# Fitting a nanobody to a FabZ family dehydratase

How can a few protein loops grip a surface where oily and charged side chains lie side by side? The target, a 3-hydroxyacyl-ACP dehydratase FabZ family protein from Lachnospira multipara, presents strands mixing tyrosines and aliphatic residues with glutamates and lysines. A binder must cover the nonpolar patches without stranding a charge.

Target: MKKNEDGFLYLNKEDIYEYLKNRPPLLMINEAYVKPGEIATSKRVLKEDEWFFKCHFPGNPMMPGVLQQEALFNTAALAIKTIDGNKDKTTNISAISKVKYRRHILPNEEIYIKTYVEKFRRGLGFMKGEIYVATELCMDAEFILVVLDDVISL

Starting nanobody: QVQLQESGGGLVQAGGSLRLSCAASGTTFKHSVSGWYRQAPGKQREWVAGIFFGPMTRYADFVKGRFTISRDNAKNTVFLQMNSLKPEDTAVYYCNRRERIGGEYIRPWGKGTQVTVSS

A model of the two together, with the target as the first chain:
Amino acid sequence: MKKNEDGFLYLNKEDIYEYLKNRPPLLMINEAYVKPGEIATSKRVLKEDEWFFKCHFPGNPMMPGVLQQEALFNTAALAIKTIDGNKDKTTNISAISKVKYRRHILPNEEIYIKTYVEKFRRGLGFMKGEIYVATELCMDAEFILVVLDDVISL
Amino acid sequence: QVQLQESGGGLVQAGGSLRLSCAASGTTFKHSVSGWYRQAPGKQREWVAGIFFGPMTRYADFVKGRFTISRDNAKNTVFLQMNSLKPEDTAVYYCNRRERIGGEYIRPWGKGTQVTVSS
């Protein structure tokens, strides 16, 4: 795992496996650029033969909204778990709100996932997430990421 | 209001280079996504390149290796360095950005700058 001159960490698939317990087929990302505690971004080419295109929907494939959410959560967890001391901590999503699906995401498209920390208080990360194809905003949401090890009372 | 202004277009011979600029006023690039599109006569507008937070950049396959998108946050400007230009790169080039203002996502466009590549 390398840090570039602007302070971004690059994480490959092996690095992601060290930070996230998520695995295929529900791990939606395989690389990321991260500023710990601030922002994480990732990208992925959606191949025509992805498992979810076969069932969602036959004859009319598109990326399921819930897997778009999962991609946000995978990416956002890296922004938090890369903070010094957080690598081995457990993170969960406790809430998601203000979800907007603006455009279908289709086979053979490359998605760019951006998640960022609006604030982080008492083990709660107040997150925003966005998914783009090219520069077109396809989906956005707000969500709360909880560091279970750090939460005393909720 | 966000306003975008492209510049740097012109006439160039095949194999040459141009650098396009897209200056923005009204807001800053801090959390925005910026991109370049182009439209040749009789064709649909097509995406060329995008730049996201940090070093993450993306390019259409037809420009891979020849074009580089970058930005200068202090100048609120996005650039497109175009090398090894071909006659098929002739088009009006537009920048746009996607940003959040007051809880709303907006997508302002510039007026475009003409690029003409002679053979």

All structures and binding changes here are computational predictions, not observations. Numbering runs sequentially along each chain, without an antibody scheme. Each step changes the nanobody's parent sequence, the best so far, which stays in place unless a replacement is stated.

## The aromatic contacts

Binder F52 lies against target Y112, Y132 and A134, while G54 grazes target F8. True or false: F52W+G54K strengthens predicted binding.

False; it weakens, and the model cannot place the variant reliably. Both changes add bulk, so crowding is possible.

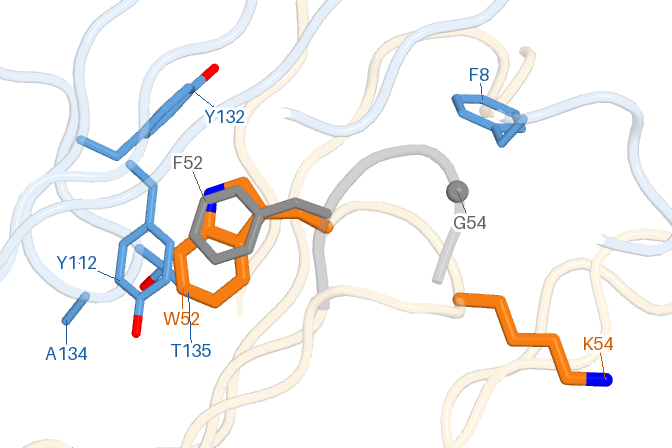
F52W+G54K near target F8, Y112, Y132 and A134, with old side chains gray, new ones orange and target residues blue. In every panel, a dashed line is a polar contact in that particular model; some don't hold up in repeat predictions, and the text doesn't count them.

Binder G35 brushes target T135, and Y105 hydrogen-bonds to target E130 and rests on L137 and D140. Is predicted binding enhanced by G35Y+Y105R?

No, it is diminished, again without a dependable pose. Arginine might seem suited to these acids, but losing the ring or filling the space at 35 could outweigh that.

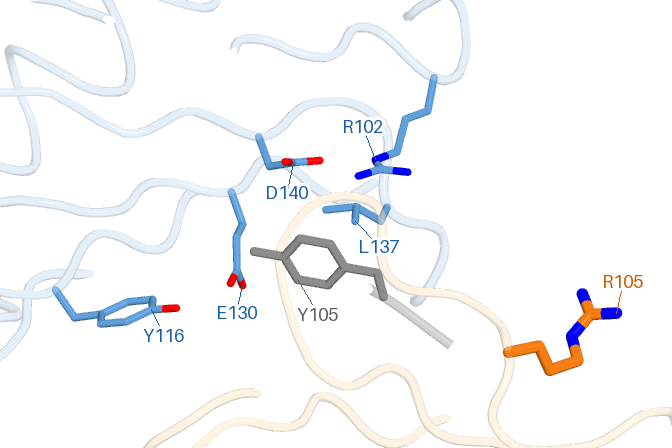
Y105R, laid onto the parent's pose, near target E130, L137 and D140.

Binder F53 touches target F8 and I39, and a backbone hydrogen bond links it to Y112. What does F53S do to predicted affinity?

It raises it greatly, and this variant becomes the parent sequence. Serine keeps the F8 contact, the backbone bond moves to target T41, and binder H31 reaches target E38 and I39. A smaller residue probably lets both loops settle.

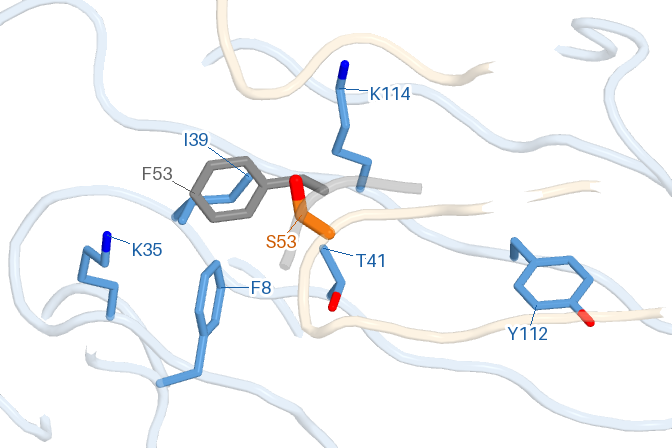
F53S beside target F8, I39, T41 and Y112.

## CDR2 and the charged flank

Binder P55 skims target N4, D6 and Y33. R100 forms salt bridges with target E118 and E142, next to K128. Is P55L+R100K likely to hurt the interaction?

Yes, badly, the model predicts. Leucine meets target D6, but binder S53 loses its backbone bond. Lysine forfeits both salt bridges while staying near the like-charged K128. Either change could be responsible.

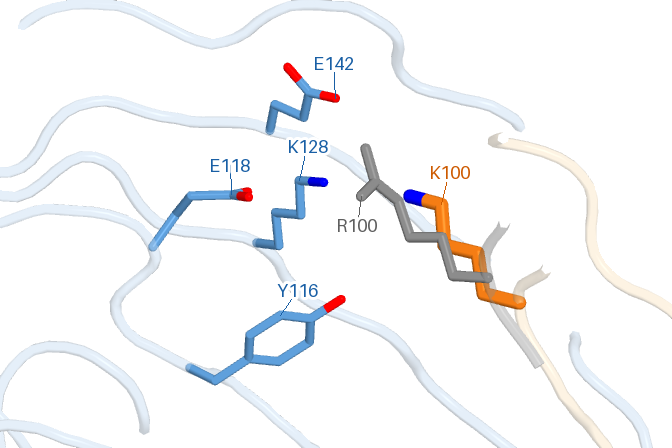
R100K near target E118, K128 and E142.

Binder N96 has only slight contact with target T135. Does N96W give the target a stronger partner?

No, a weaker one is predicted. Tryptophan presses on T135 while binder V33 and F52 lose touch with it, suggesting that the ring displaces useful neighbors.

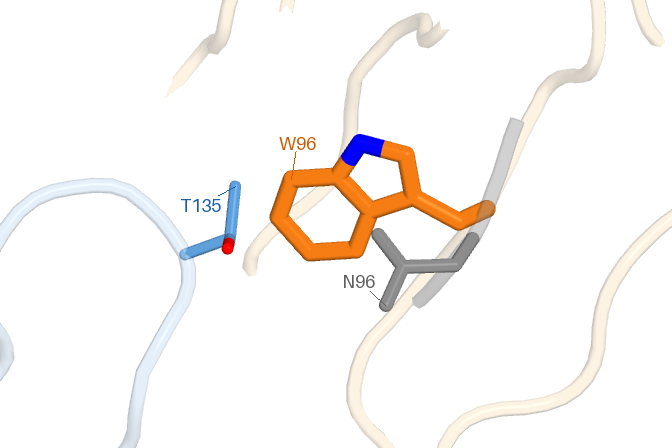
N96W beside target T135.

Binder H31 bonds to target E38 and touches I39, S53 meets target F8 and T41, and M56 spans target Y33, T41, S42, K43 and Y112. True or false: H31V+S53V+M56Y strengthens predicted binding.

False; it gets weaker. Y56 adds a hydrogen bond to target E31 and V53 packs more widely, but the bonds to E38 and T41 vanish. Those polar losses may outweigh the gains.

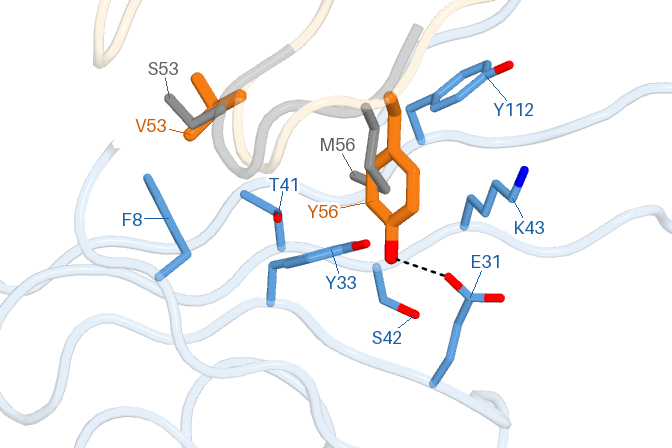
M56Y+S53V among target F8, E31, Y33, T41 and Y112.

Binder P55 sits lightly by target D6, and Y105 covers target E130, L137 and D140. Is predicted binding enhanced by P55N+Y105Q?

No, it is sharply diminished. Asparagine bonds to D6 and glutamine keeps the E130 bond, yet packing on D140 disappears, and binder S53 loses its bond to target T41. Polar replacements may not supply the shape that the two rings provide.

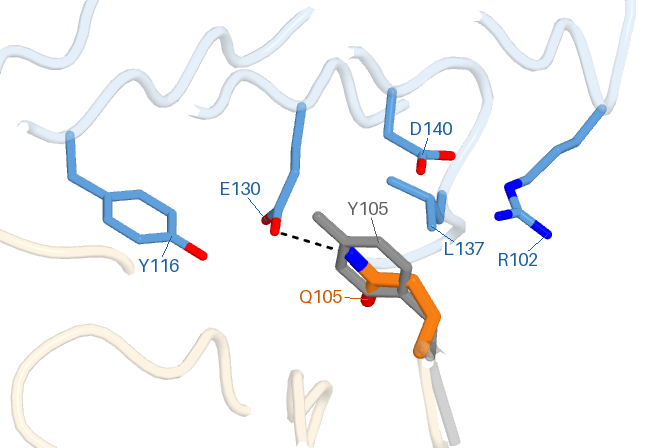
Y105Q near target E130, L137 and D140.

Binder P55 lies near target N4 and D6, while R100 pairs with target E118 and E142. What does P55G+R100P do to predicted affinity?

It lowers it greatly, leaving no trustworthy pose. Plausibly, glycine loosens CDR2, while proline constrains CDR3 and cannot form salt bridges.

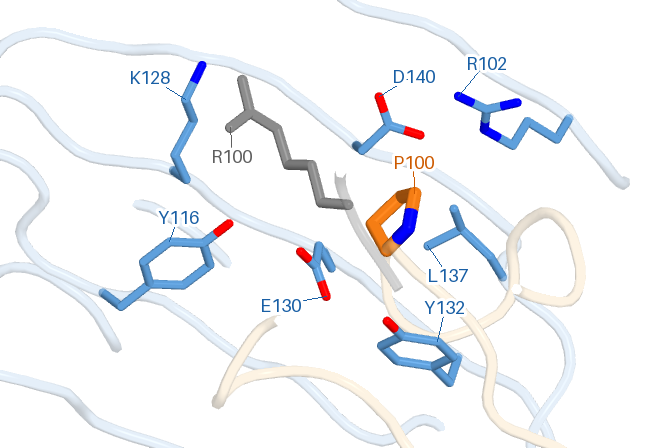
R100P, laid onto the parent's pose, near target Y116, K128 and E130.

Binder R107 makes no lasting contact with the target. Is R107K likely to hurt the interaction?

No, predicted binding stays about the same. Lysine finds no steady partner either, so the swap probably has little to disturb.

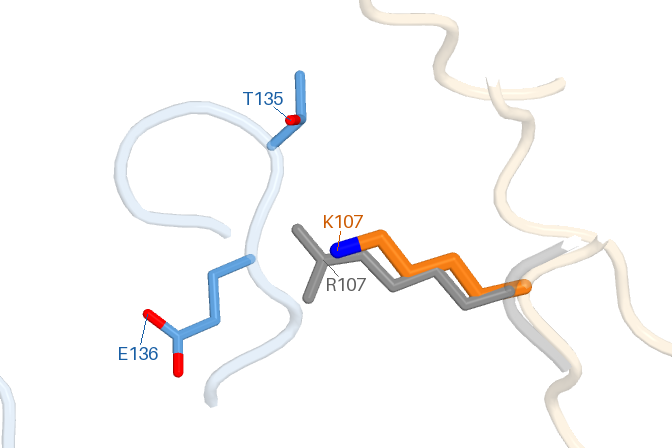
R107K near target T135 and E136.

## Around the CDR2 turn

Binder S34 grazes target T135, and P55 brushes target N4, D6 and Y33. Does S34L+P55F give the target a stronger partner?

No, a much weaker one is predicted, and its placement is uncertain. The larger nonpolar side chains may fit these polar surroundings poorly.

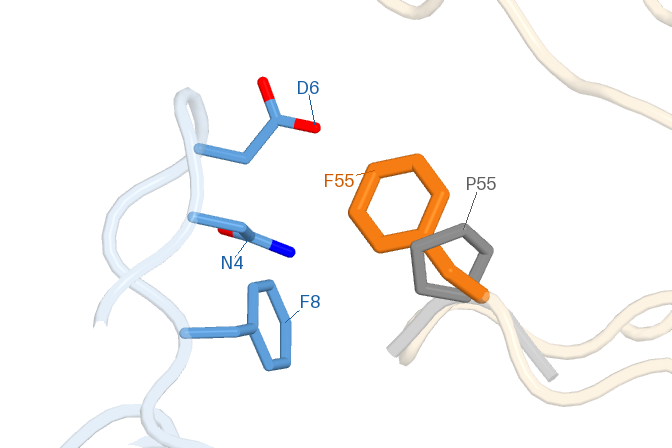
P55F near target N4, D6 and F8.

Binder S32 and T57 lightly touch target K114 and Y112, respectively, and G54 shares a backbone hydrogen bond with target N4. True or false: S32G+G54S+T57G strengthens predicted binding.

False; it weakens. S54 now meets target F8 and bonds to T41, but binder H31 lets go of target E38 and I39. Two new glycines may also leave the loops too flexible.

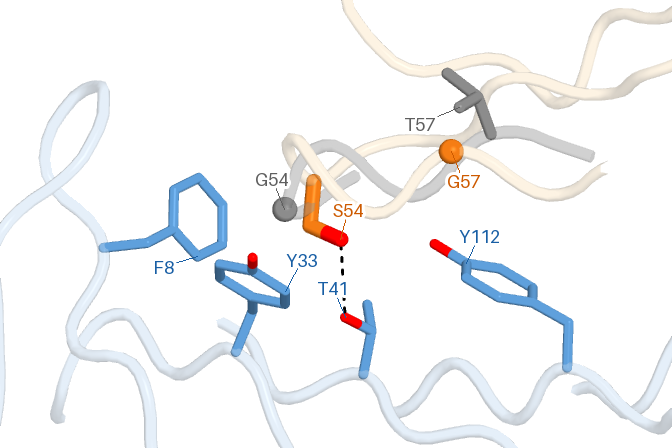
G54S+T57G near target F8, Y33, T41 and Y112.

Binder G54 bonds to target N4, R58 forms a salt bridge with target E110 and leans on Y112, and R107 has no steady partner. Is predicted binding enhanced by G54D+R58K+R107K?

No, it is essentially unaltered. Lysine preserves both contacts at 58. Aspartate loses the N4 bond and approaches the like-charged target D6, a cost that may be small or offset by new packing on target A134 and T135.

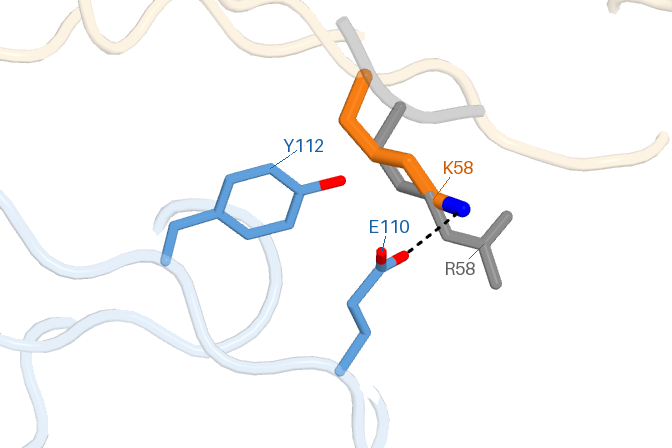
R58K beside target E110 and Y112.

Binder S53 touches target F8 and shares a backbone bond with T41. What does S53T do to predicted affinity?

It lowers it. Threonine keeps both contacts and adds packing on target I39 and T41 and a backbone bond to Y112, so the contacts do not explain the loss. Together with the phenylalanine and valine results, this suggests that little more than serine fits comfortably.

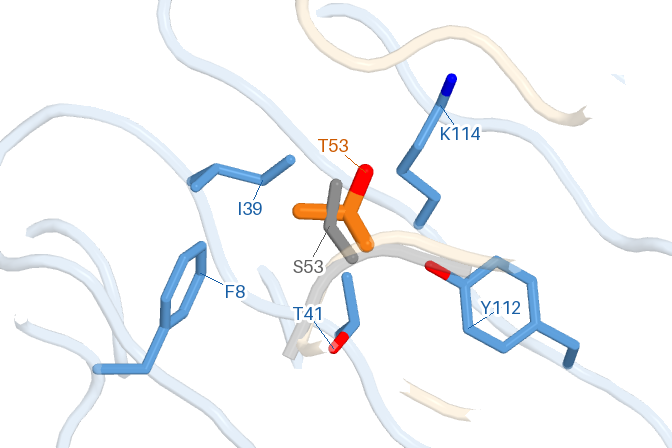
S53T among target F8, I39, T41 and Y112.

## The target's A134–T135 loop and nearby strands

Binder S32 grazes target K114, G50 grazes target T135, and F52 rests on target Y112, Y132 and T135. Is S32P+G50L+F52M likely to hurt the interaction?

Yes, severely, by prediction. Leucine reaches target A134 and T135, while binder W47, V33 and the new M52 lose contacts with that loop. Leucine may wedge the surfaces apart, though the lost ring or added proline could also matter.

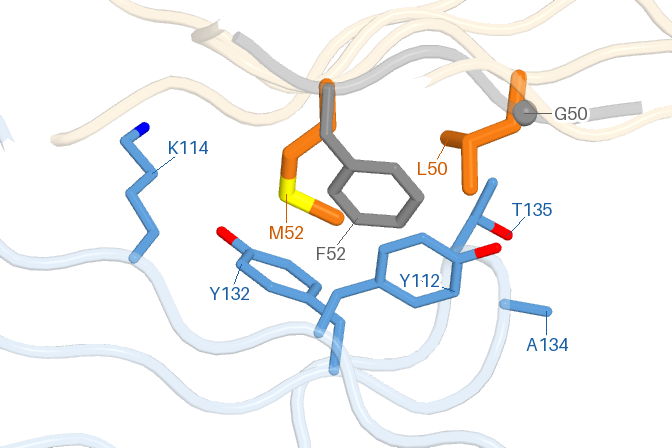
F52M+G50L near target Y112, Y132, A134 and T135.

Binder S34 brushes target T135, while R58 pairs with target E110 and lies on Y112. Does S34N+R58N give the target a stronger partner?

Yes, a far stronger one is predicted, and it becomes the parent sequence. N34 still only brushes T135. N58 keeps Y112 and trades the salt bridge for a hydrogen bond to the backbone of target A134. A short neutral amide may be cheaper to bury, but neither change is tested alone.

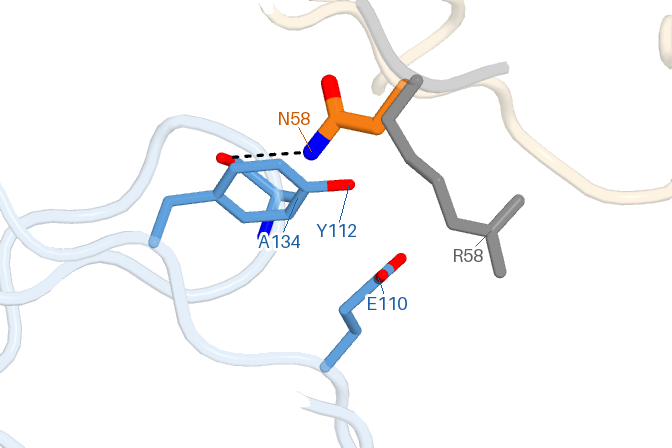
R58N near target E110, Y112 and A134.

Binder H31 bonds to target E38 and K114 and touches I39. S32 skims target K114, and R107 skims target T135 and E136. True or false: H31Y+S32G+R107S strengthens predicted binding.

True, it improves, and all three changes carry forward. Tyrosine keeps both bonds and the I39 contact, G32 stays near K114, and S107 has no steady contact. Binder F52 gains target T41, and R98 bonds to the backbone of target T135. The loops may seat better, though no single change can claim the credit.

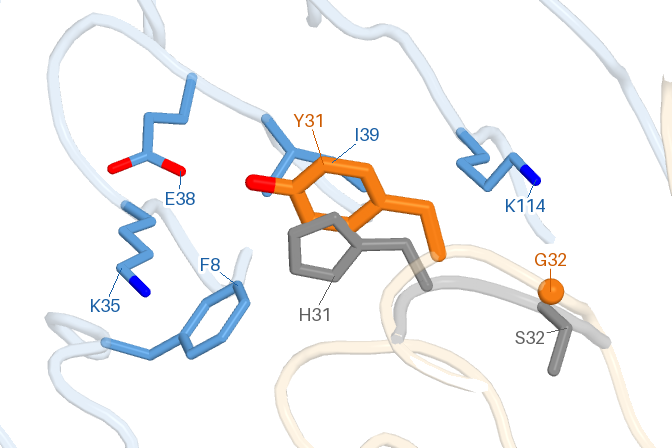
H31Y+S32G near target E38, I39 and K114.

Binder G50 makes only glancing contact with target T135. Is predicted binding enhanced by G50T?

No, it is diminished. Threonine meets target A134, but binder N58 loses its bond there, and F52 loses target T41 and T135. As with leucine, a side chain here seems to obstruct its neighbors.

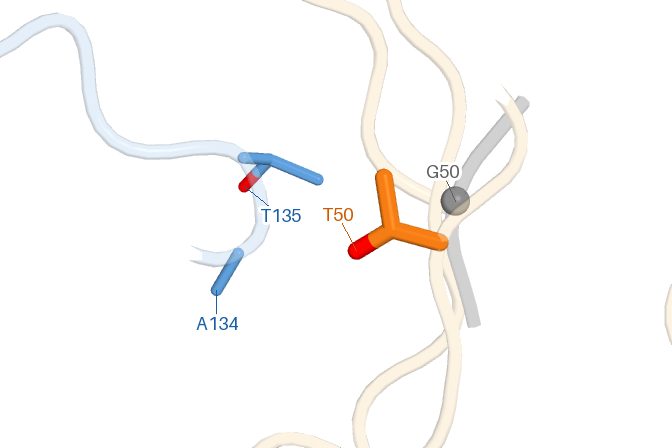
G50T beside target A134 and T135.

Binder P55 lightly touches target N4, D6 and Y33. What does P55A do to predicted affinity?

It lowers it. Alanine only grazes D6, and binder F52 loses target T41. Every variant replacing this proline fares worse, suggesting that its ring shapes the turn despite making little contact.

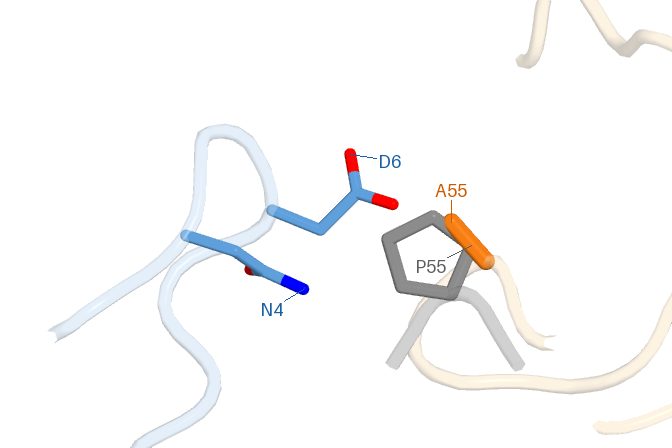
P55A near target N4 and D6.

## What this target wants

The best design carries H31Y+S32G+S34N+F53S+R58N+R107S. Its modelled interface is confident, and it is predicted to bind far better than the start.

Final nanobody: QVQLQESGGGLVQAGGSLRLSCAASGTTFKYGVNGWYRQAPGKQREWVAGIFSGPMTNYADFVKGRFTISRDNAKNTVFLQMNSLKPEDTAVYYCNRRERIGGEYISPWGKGTQVTVSS

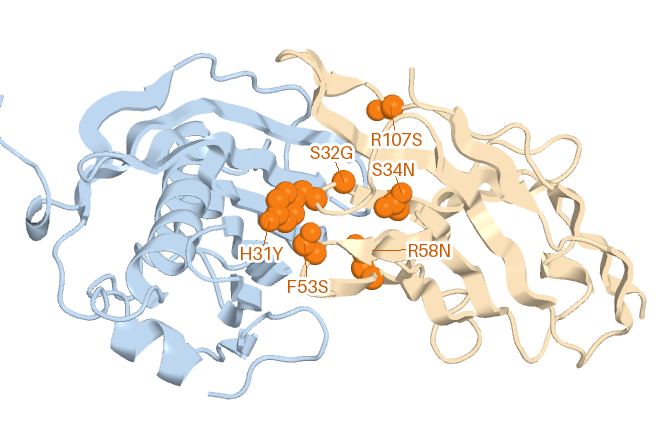
The final complex, with the target pale blue, the binder pale orange and side chains that differ from the start as orange spheres.

The predictions favor a nonpolar center, with binder V33, F52 and M56 covering the target's tyrosines and framework W47 resting on target A134. They favor little bulk nearby: serine at binder position 53, glycine at 50 and a turn held by P55.

Polar contacts surround that center. Binder K30 and Y31 engage target E38, while Y37, N58 and R98 hydrogen-bond to the target's A134–T135 loop. R100 pairs with target E142, and Y105 offers both a ring and a hydroxyl beside target E130. Evidence for most of these choices comes from combined changes or modelled contacts alone.

The predictions argue against enlarging binder positions 50, 53 and 96 or replacing P55. Extra contacts often accompany weaker predicted binding here, so judge a new side chain by what its neighbors lose as well as by what it touches.